Target, a peptidase A1 domain-containing protein from Ancylostoma (possibly a single domain of it): MNGVRAAITGAGNVYGGEITYGGRDMQHCDHLIVYHNITLATYWQFKIHNFTSGDFSATSVLWVAMSDTVSPFIGAPVAIAEAIAKQFDANYNAEDDKYYINCNAKPTFVFGIGLDKYTIDPVNLVIEIREGECILALSGYHAPYWGPNWVFGIPFIRQYCNTYDVANKRIGFSKSRQN

Starting design, a 72-residue minibinder: DDDDDDDEMQEEFVRLVLLALELMVASGGKNKELMAKVLGYIEKFKKSKDPKEREKYLQQIFDTLIELEAKQ

Modelled complex:
Amino acid sequence: MNGVRAAITGAGNVYGGEITYGGRDMQHCDHLIVYHNITLATYWQFKIHNFTSGDFSATSVLWVAMSDTVSPFIGAPVAIAEAIAKQFDANYNAEDDKYYINCNAKPTFVFGIGLDKYTIDPVNLVIEIREGECILALSGYHAPYWGPNWVFGIPFIRQYCNTYDVANKRIGFSKSRQN
Amino acid sequence: DDDDDDDEMQEEFVRLVLLALELMVASGGKNKELMAKVLGYIEKFKKSKDPKEREKYLQQIFDTLIELEAKQ
Repeated sequence: MNGVRAAITGAGNVYGGEITYGGRDMQHCDHLIVYHNITLATYWQFKIHNFTSGDFSATSVLWVAMSDTVSPFIGAPVAIAEAIAKQFDANYNAEDDKYYINCNAKPTFVFGIGLDKYTIDPVNLVIEIREGECILALSGYHAPYWGPNWVFGIPFIRQYCNTYDVANKRIGFSKSRQN
Repeated sequence: DDDDDDDEMQEEFVRLVLLALELMVASGGKNKELMAKVLGYIEKFKKSKDPKEREKYLQQIFDTLIELEAKQ
């Protein structure tokens, strides 16, 4: 089971301890974990059914997301990535495959998963790569019809702690206490 | 053996696509051009006996459905 490593510094460090995530970390993650069953194709895939960002909204009975701790972006189907980019006046640069966006933009991504909604806040979606130059943490993903069509990369994992429950074939999400 | 599993997966995929179209119509969806494209690729898939051609149509079904979903 893979976890995201983090170190906490603060008043609670009086006794010289540094807390590192591994699996479940109750100090960096909310106690309430909402679990979703994984699908059959590959590990850490799960169904999502709705996406909302600003005035754009789409639903599907076919969407499958994959949790990916090494992807730096949210991967969305290309047609949806273009709709999101248009919504926020982001400009696609084909040379580096990035969506450039105003640094003051405040995009949010809201996903419907099971009976729950999961939100990625602007702080995890607008990345300043150089002074005054920002990109949207979004990549267009041309998925095969049989595979996952969304990639939940680091922006989602910063927003929510991911619990990879191998024994019960499920993935859990809890609120992250990162600031 | 493996071919039988692939056929079942492909049929389930097509059933889900047809359900997605039905739900769009029920919700007032009106992009008849893209819906007709999806249905056309489904018909070509069902008529084809060539595994490579069938895979191509399945991908075209999916790509067109994604475009349709993005334009709701």

The site included two target loops, one carrying L62 and W63 and the other A143, P144, Y145 and W146, together with S60, P77, A79, I80 and N149. The starting binder met this surface with helices 1 and 3. All structures and binding outcomes described here were computed rather than measured. Each mutant was made from, and compared with, the best design up to that point, called the baseline.

## Mutant 1: F13->A

With F13->A in binder helix 1, binding was expected to fall far below that of the starting design. The phenylalanine had rested against target L62 and Y145, bridging the two loops. The mutant could not be placed reliably on the target, so its contacts were unknown. A methyl group was probably too small to replace the ring, and F13 was retained.

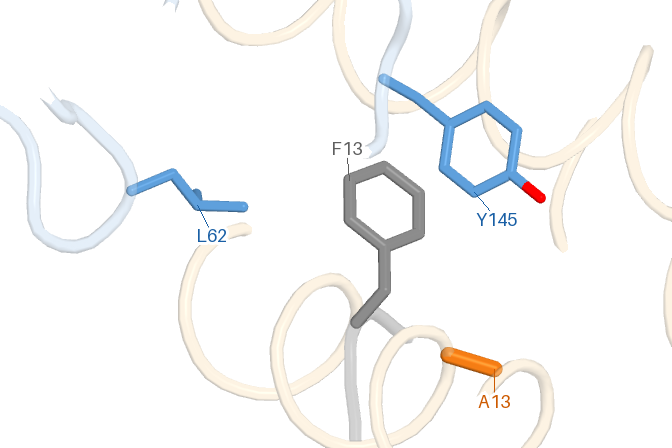
F13->A laid onto the baseline pose, with the old side chain in gray, the new one in orange and target L62 and Y145 in blue. Only one of the repeated predictions is pictured each time, with dashes for its possible hydrogen bonds; the text counts only contacts that most of the models share.

## Mutant 2: I66->K

The replacement I66->K in helix 3 gave a far worse predicted binder. Isoleucine had made a nonpolar contact with target P77, whereas the lysine mutant yielded no dependable bound structure. Burying a charge against this hydrophobic patch was a likely cause. The baseline was unchanged.

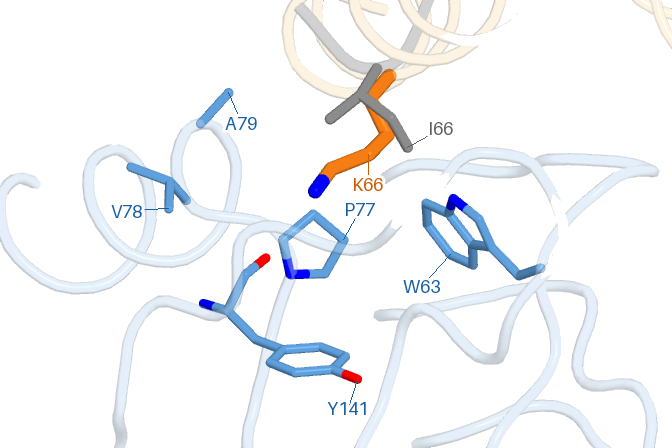
I66->K laid onto the baseline pose, with target W63, P77, V78, A79 and Y141.

## Mutant 3: L65->V

Relative to the baseline, L65->V in helix 3 was predicted to bind better. Both leucine and valine lay against target L62, so the contacts alone did not explain the gain. The shorter side chain may have fitted more comfortably while keeping the contact hydrophobic. This mutant became the baseline.

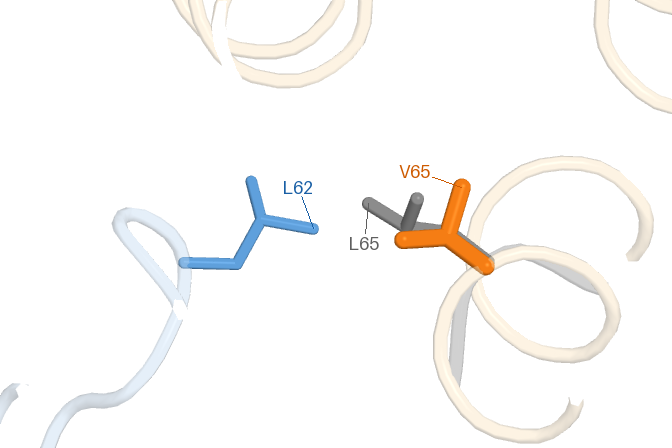
L65->V beside target L62.

## Mutant 4: F13->V

When F13->V was examined in helix 1, modelled binding was greatly diminished. In the baseline the ring lay against target Y145, which valine only grazed. Binder M9 also lost contact with Y145, binder E55 lost its hydrogen bond to it, and binder F62 parted from target A143. A new contact between binder I66 and target L62 did not compensate. Together with the alanine result, this suggested that position 13 needed the reach or flat face of the ring, and F13 stayed.

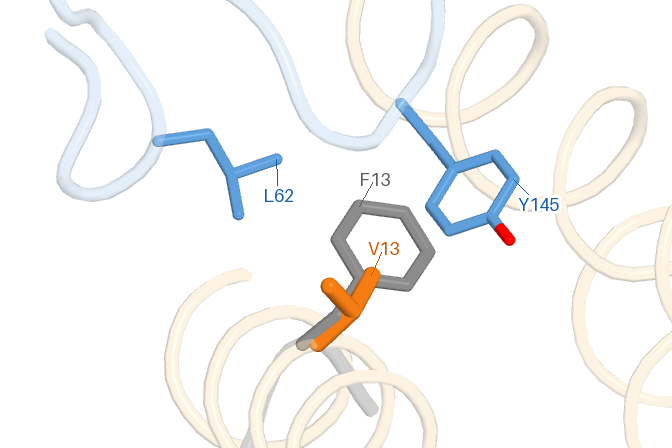
F13->V with target L62 and Y145.

## Mutant 5: A20->Q

The predicted effect of A20->Q in helix 1 was an improvement over the baseline. Alanine had scarcely reached target V61. Glutamine formed hydrogen bonds to the backbone of target T59 and V61 and rested against target S60. Elsewhere, binder Q72 gained a contact with target A58, while binder E69 lost its packing against S60.

A glutamine amide can both donate and accept hydrogen bonds, which probably suited it to this accessible stretch of backbone. The replacement was carried forward alongside V65.

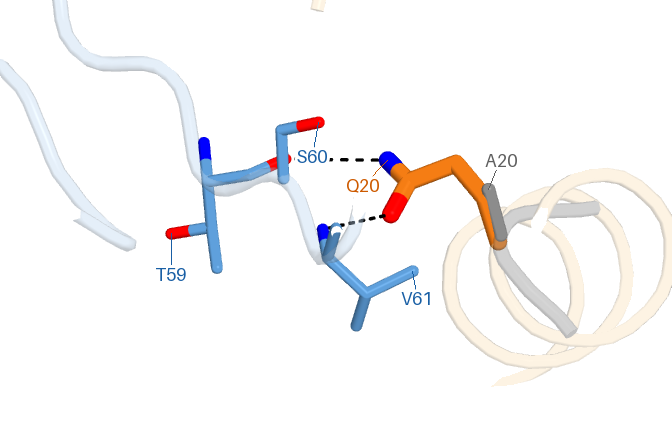
A20->Q with target T59, S60 and V61.

## Mutant 6: L58->G

The replacement L58->G in helix 3 was judged inconsequential for predicted binding. Leucine had leaned on target Y145, and glycine made almost no contact there. Binder E55 moved its hydrogen bond from target Y145 to W146. Target L62 lost its contact with binder F13 but gained one with binder Q20, and binder I66 reached target I80. Either the leucine contributed little or these adjustments offset its loss. The baseline kept L58.

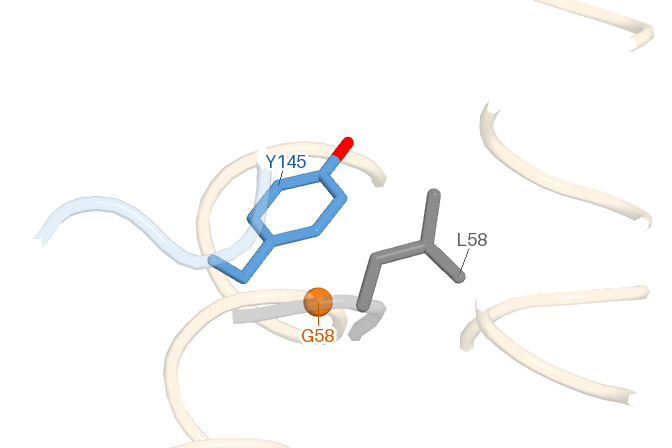
L58->G beside target Y145.

## Mutant 7: F62->S

With F62->S in helix 3, binding was expected to stay about level with the baseline. The phenylalanine had covered target A143, Y145 and N149, whereas serine touched only Y145. Binder Q10 gained a hydrogen bond to that tyrosine, and binder Q20 and E69 settled against target L62 and S60, respectively. Despite its broad contact, this ring appeared dispensable, perhaps because other residues compensated. The replacement was not adopted.

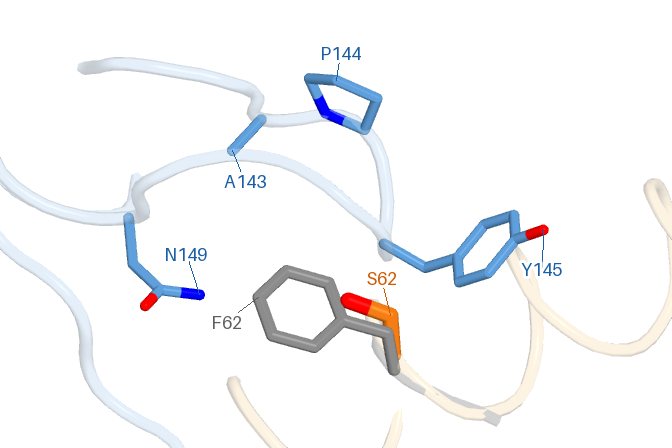
F62->S with target A143, P144, Y145 and N149.

## Mutant 8: F62->H

At the same position, F62->H brought essentially no change in predicted binding. Histidine preserved the contacts with target A143 and Y145 and formed a hydrogen bond to target N149, which phenylalanine had simply rested against. Target L62 gained a contact with binder Q20 and lost one with binder V65. The added hydrogen bond gave no net benefit, possibly because its polar partners had to give up water to form it. F62 remained in the baseline.

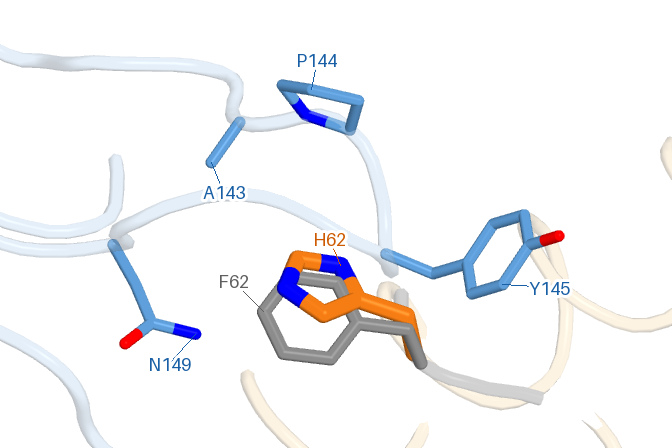
F62->H with target A143, P144, Y145 and N149.

## Mutant 9: V65->W

Compared with the baseline, V65->W in helix 3 was predicted to bind far worse. Tryptophan contacted target L62 as valine had, but binder L19 came away from target V61. The bulky indole may have wedged the binder away from this loop. That reading fitted the trend at position 65, where valine had outperformed the larger leucine. V65 was kept.

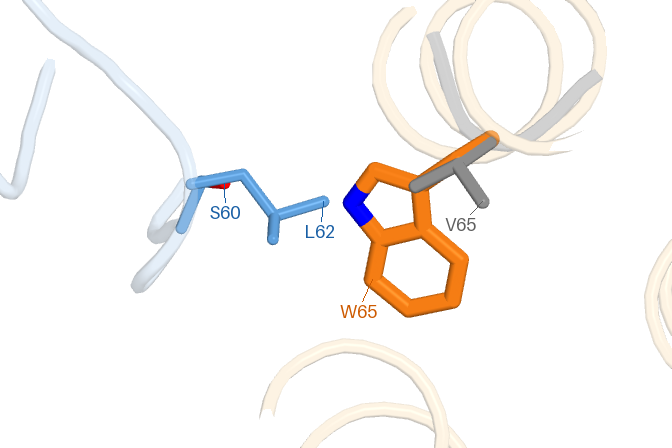
V65->W with target S60 and L62.

## Mutant 10: E69->V

When E69->V was tested in helix 3, computed binding was diminished. Glutamate had formed hydrogen bonds to target S60 and W63 and had also lain against W63. Valine touched both residues, but its side chain could bond to neither. Binder Q20 gained a hydrogen bond to target S60, while binder Q72 lost contact with target A58. Nonpolar contact apparently could not replace the carboxylate's hydrogen bonds, and E69 was retained.

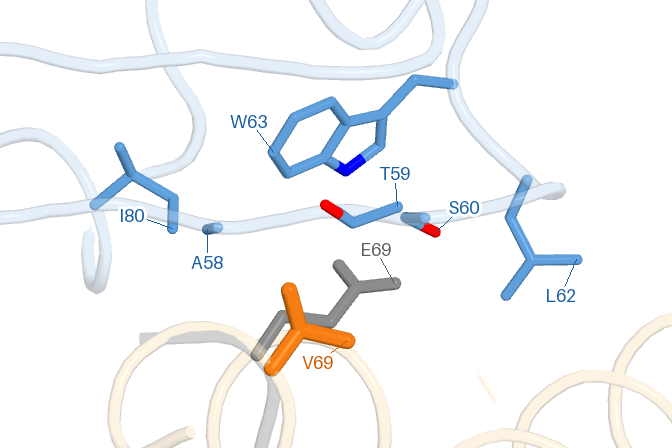
E69->V with target A58, T59, S60, L62, W63 and I80.

## Mutant 11: Q20->S

The effect of Q20->S in helix 1, judged against the baseline, was a reduction in predicted binding. The hydrogen bonds to the backbone of target T59 and V61 disappeared, and serine only brushed V61. Binder L16 and L19 also lost contact with V61, although binder E69 regained its packing against target S60. Serine was polar but probably too short to span the gap. The baseline kept Q20.

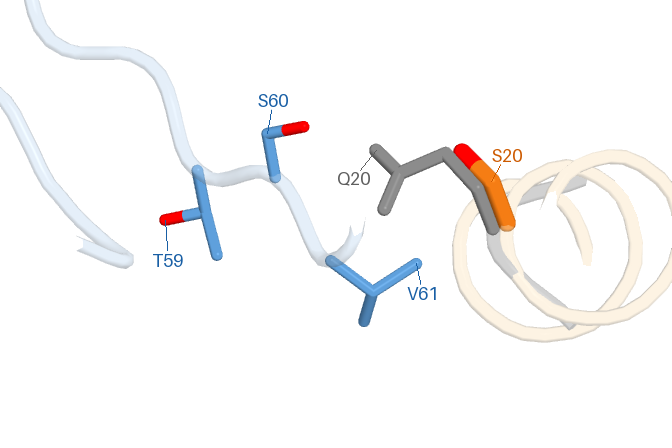
Q20->S with target T59, S60 and V61.

## Mutant 12: E69->R

The replacement E69->R in helix 3 was assessed as highly detrimental to predicted binding. No reliable complex emerged, so the arginine's contacts could not be read. Glutamate could accept hydrogen bonds from the hydroxyl of target S60 and the indole of target W63, whereas arginine is a longer, positively charged donor. With the valine result, this suggested a need for an acceptor here. E69 stayed.

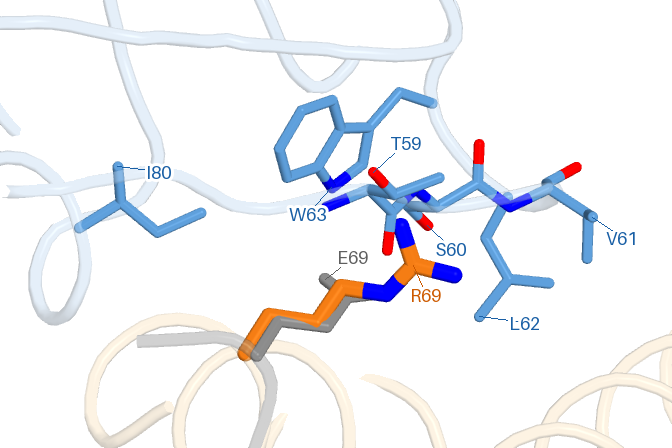
E69->R laid onto the baseline pose, with target T59, S60, V61, L62, W63 and I80.

## Mutant 13: L58->M

With L58->M in helix 3, binding was expected to remain close to that of the baseline. Methionine lay against target Y145 as leucine had. Binder Q10 gained a hydrogen bond to Y145, and binder F13 lost contact with target L62. Because glycine had also been tolerated, side-chain identity seemed to matter little at position 58. The replacement was not carried forward.

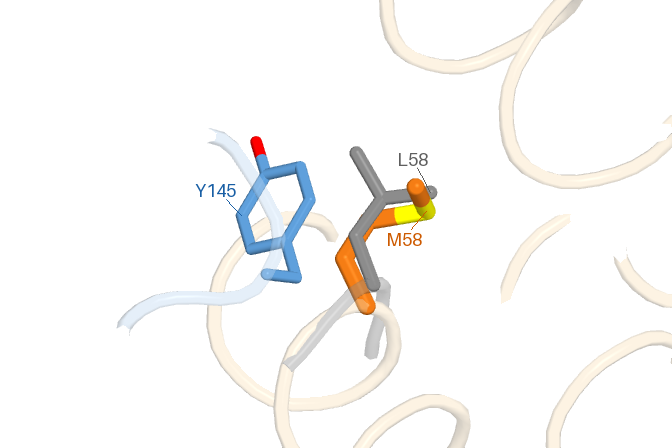
L58->M beside target Y145.

## Mutant 14: Q20->V

In helix 1, Q20->V produced a far worse predicted binder. Valine touched target L62, but the hydrogen bonds to the backbone of target T59 and V61 were gone, as was the contact with S60. Like alanine and serine, valine lacked glutamine's reach. Its branched, nonpolar side chain may also have shielded backbone groups from water without offering them a partner. Q20 was retained.

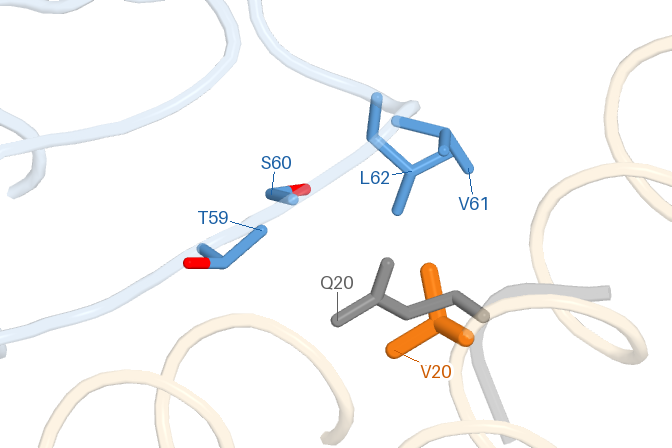
Q20->V with target T59, S60, V61 and L62.

## Mutant 15: E55->W

Relative to the baseline, E55->W in helix 3 was predicted to bind far more weakly. Glutamate had both rested against target Y145 and hydrogen-bonded to it, and tryptophan kept only the packing. The lost bond was probably not the whole explanation, since the L58->G mutant had exchanged it for one to target W146 without penalty. The position may have needed a polar partner for this loop, or lacked room for an indole. E55 was kept.

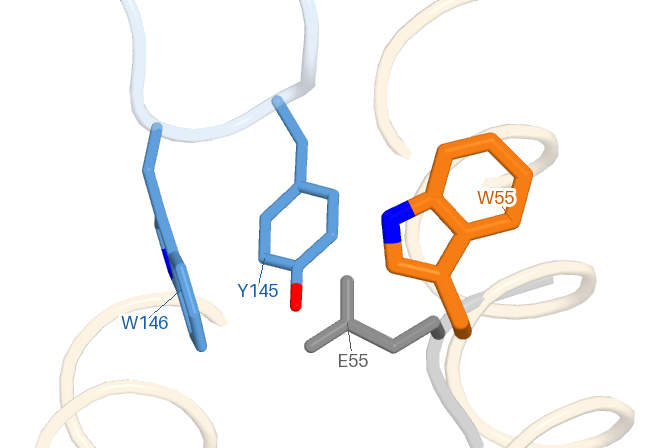
E55->W with target Y145 and W146.

## The final design and the target's preferences

The best design carried L65->V and A20->Q. It was predicted to bind far better than the starting design, and its interface was modelled with confidence.

Final sequence: DDDDDDDEMQEEFVRLVLLQLELMVASGGKNKELMAKVLGYIEKFKKSKDPKEREKYLQQIFDTVIELEAKQ

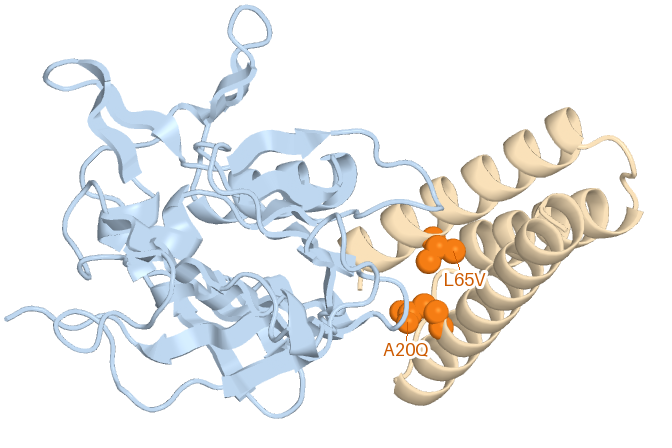
The whole final complex, with the target in pale blue, the binder in pale orange and the side chains introduced by A20->Q and L65->V as orange spheres.

Along target T59 to W63, the predictions favored a long polar side chain able to bond to backbone at binder position 20, a compact hydrophobic one at 65 and a hydrogen-bond acceptor at 69. Glutamine, valine and glutamate filled these roles. Against target Y145, they favored a large aromatic residue at binder position 13 and glutamate over tryptophan at 55. Against target P77, they favored nonpolar isoleucine over lysine at binder position 66.

Binder positions 58 and 62 contacted the target but tolerated every replacement tried. Other binder contacts, including those of M9, Q59 and A70, were not tested directly. The predictions argued against shrinking position 13, using short or nonpolar residues at 20, adding tryptophan's bulk at 55 or 65, removing the acceptor at 69, and placing a positive charge at 66 or 69.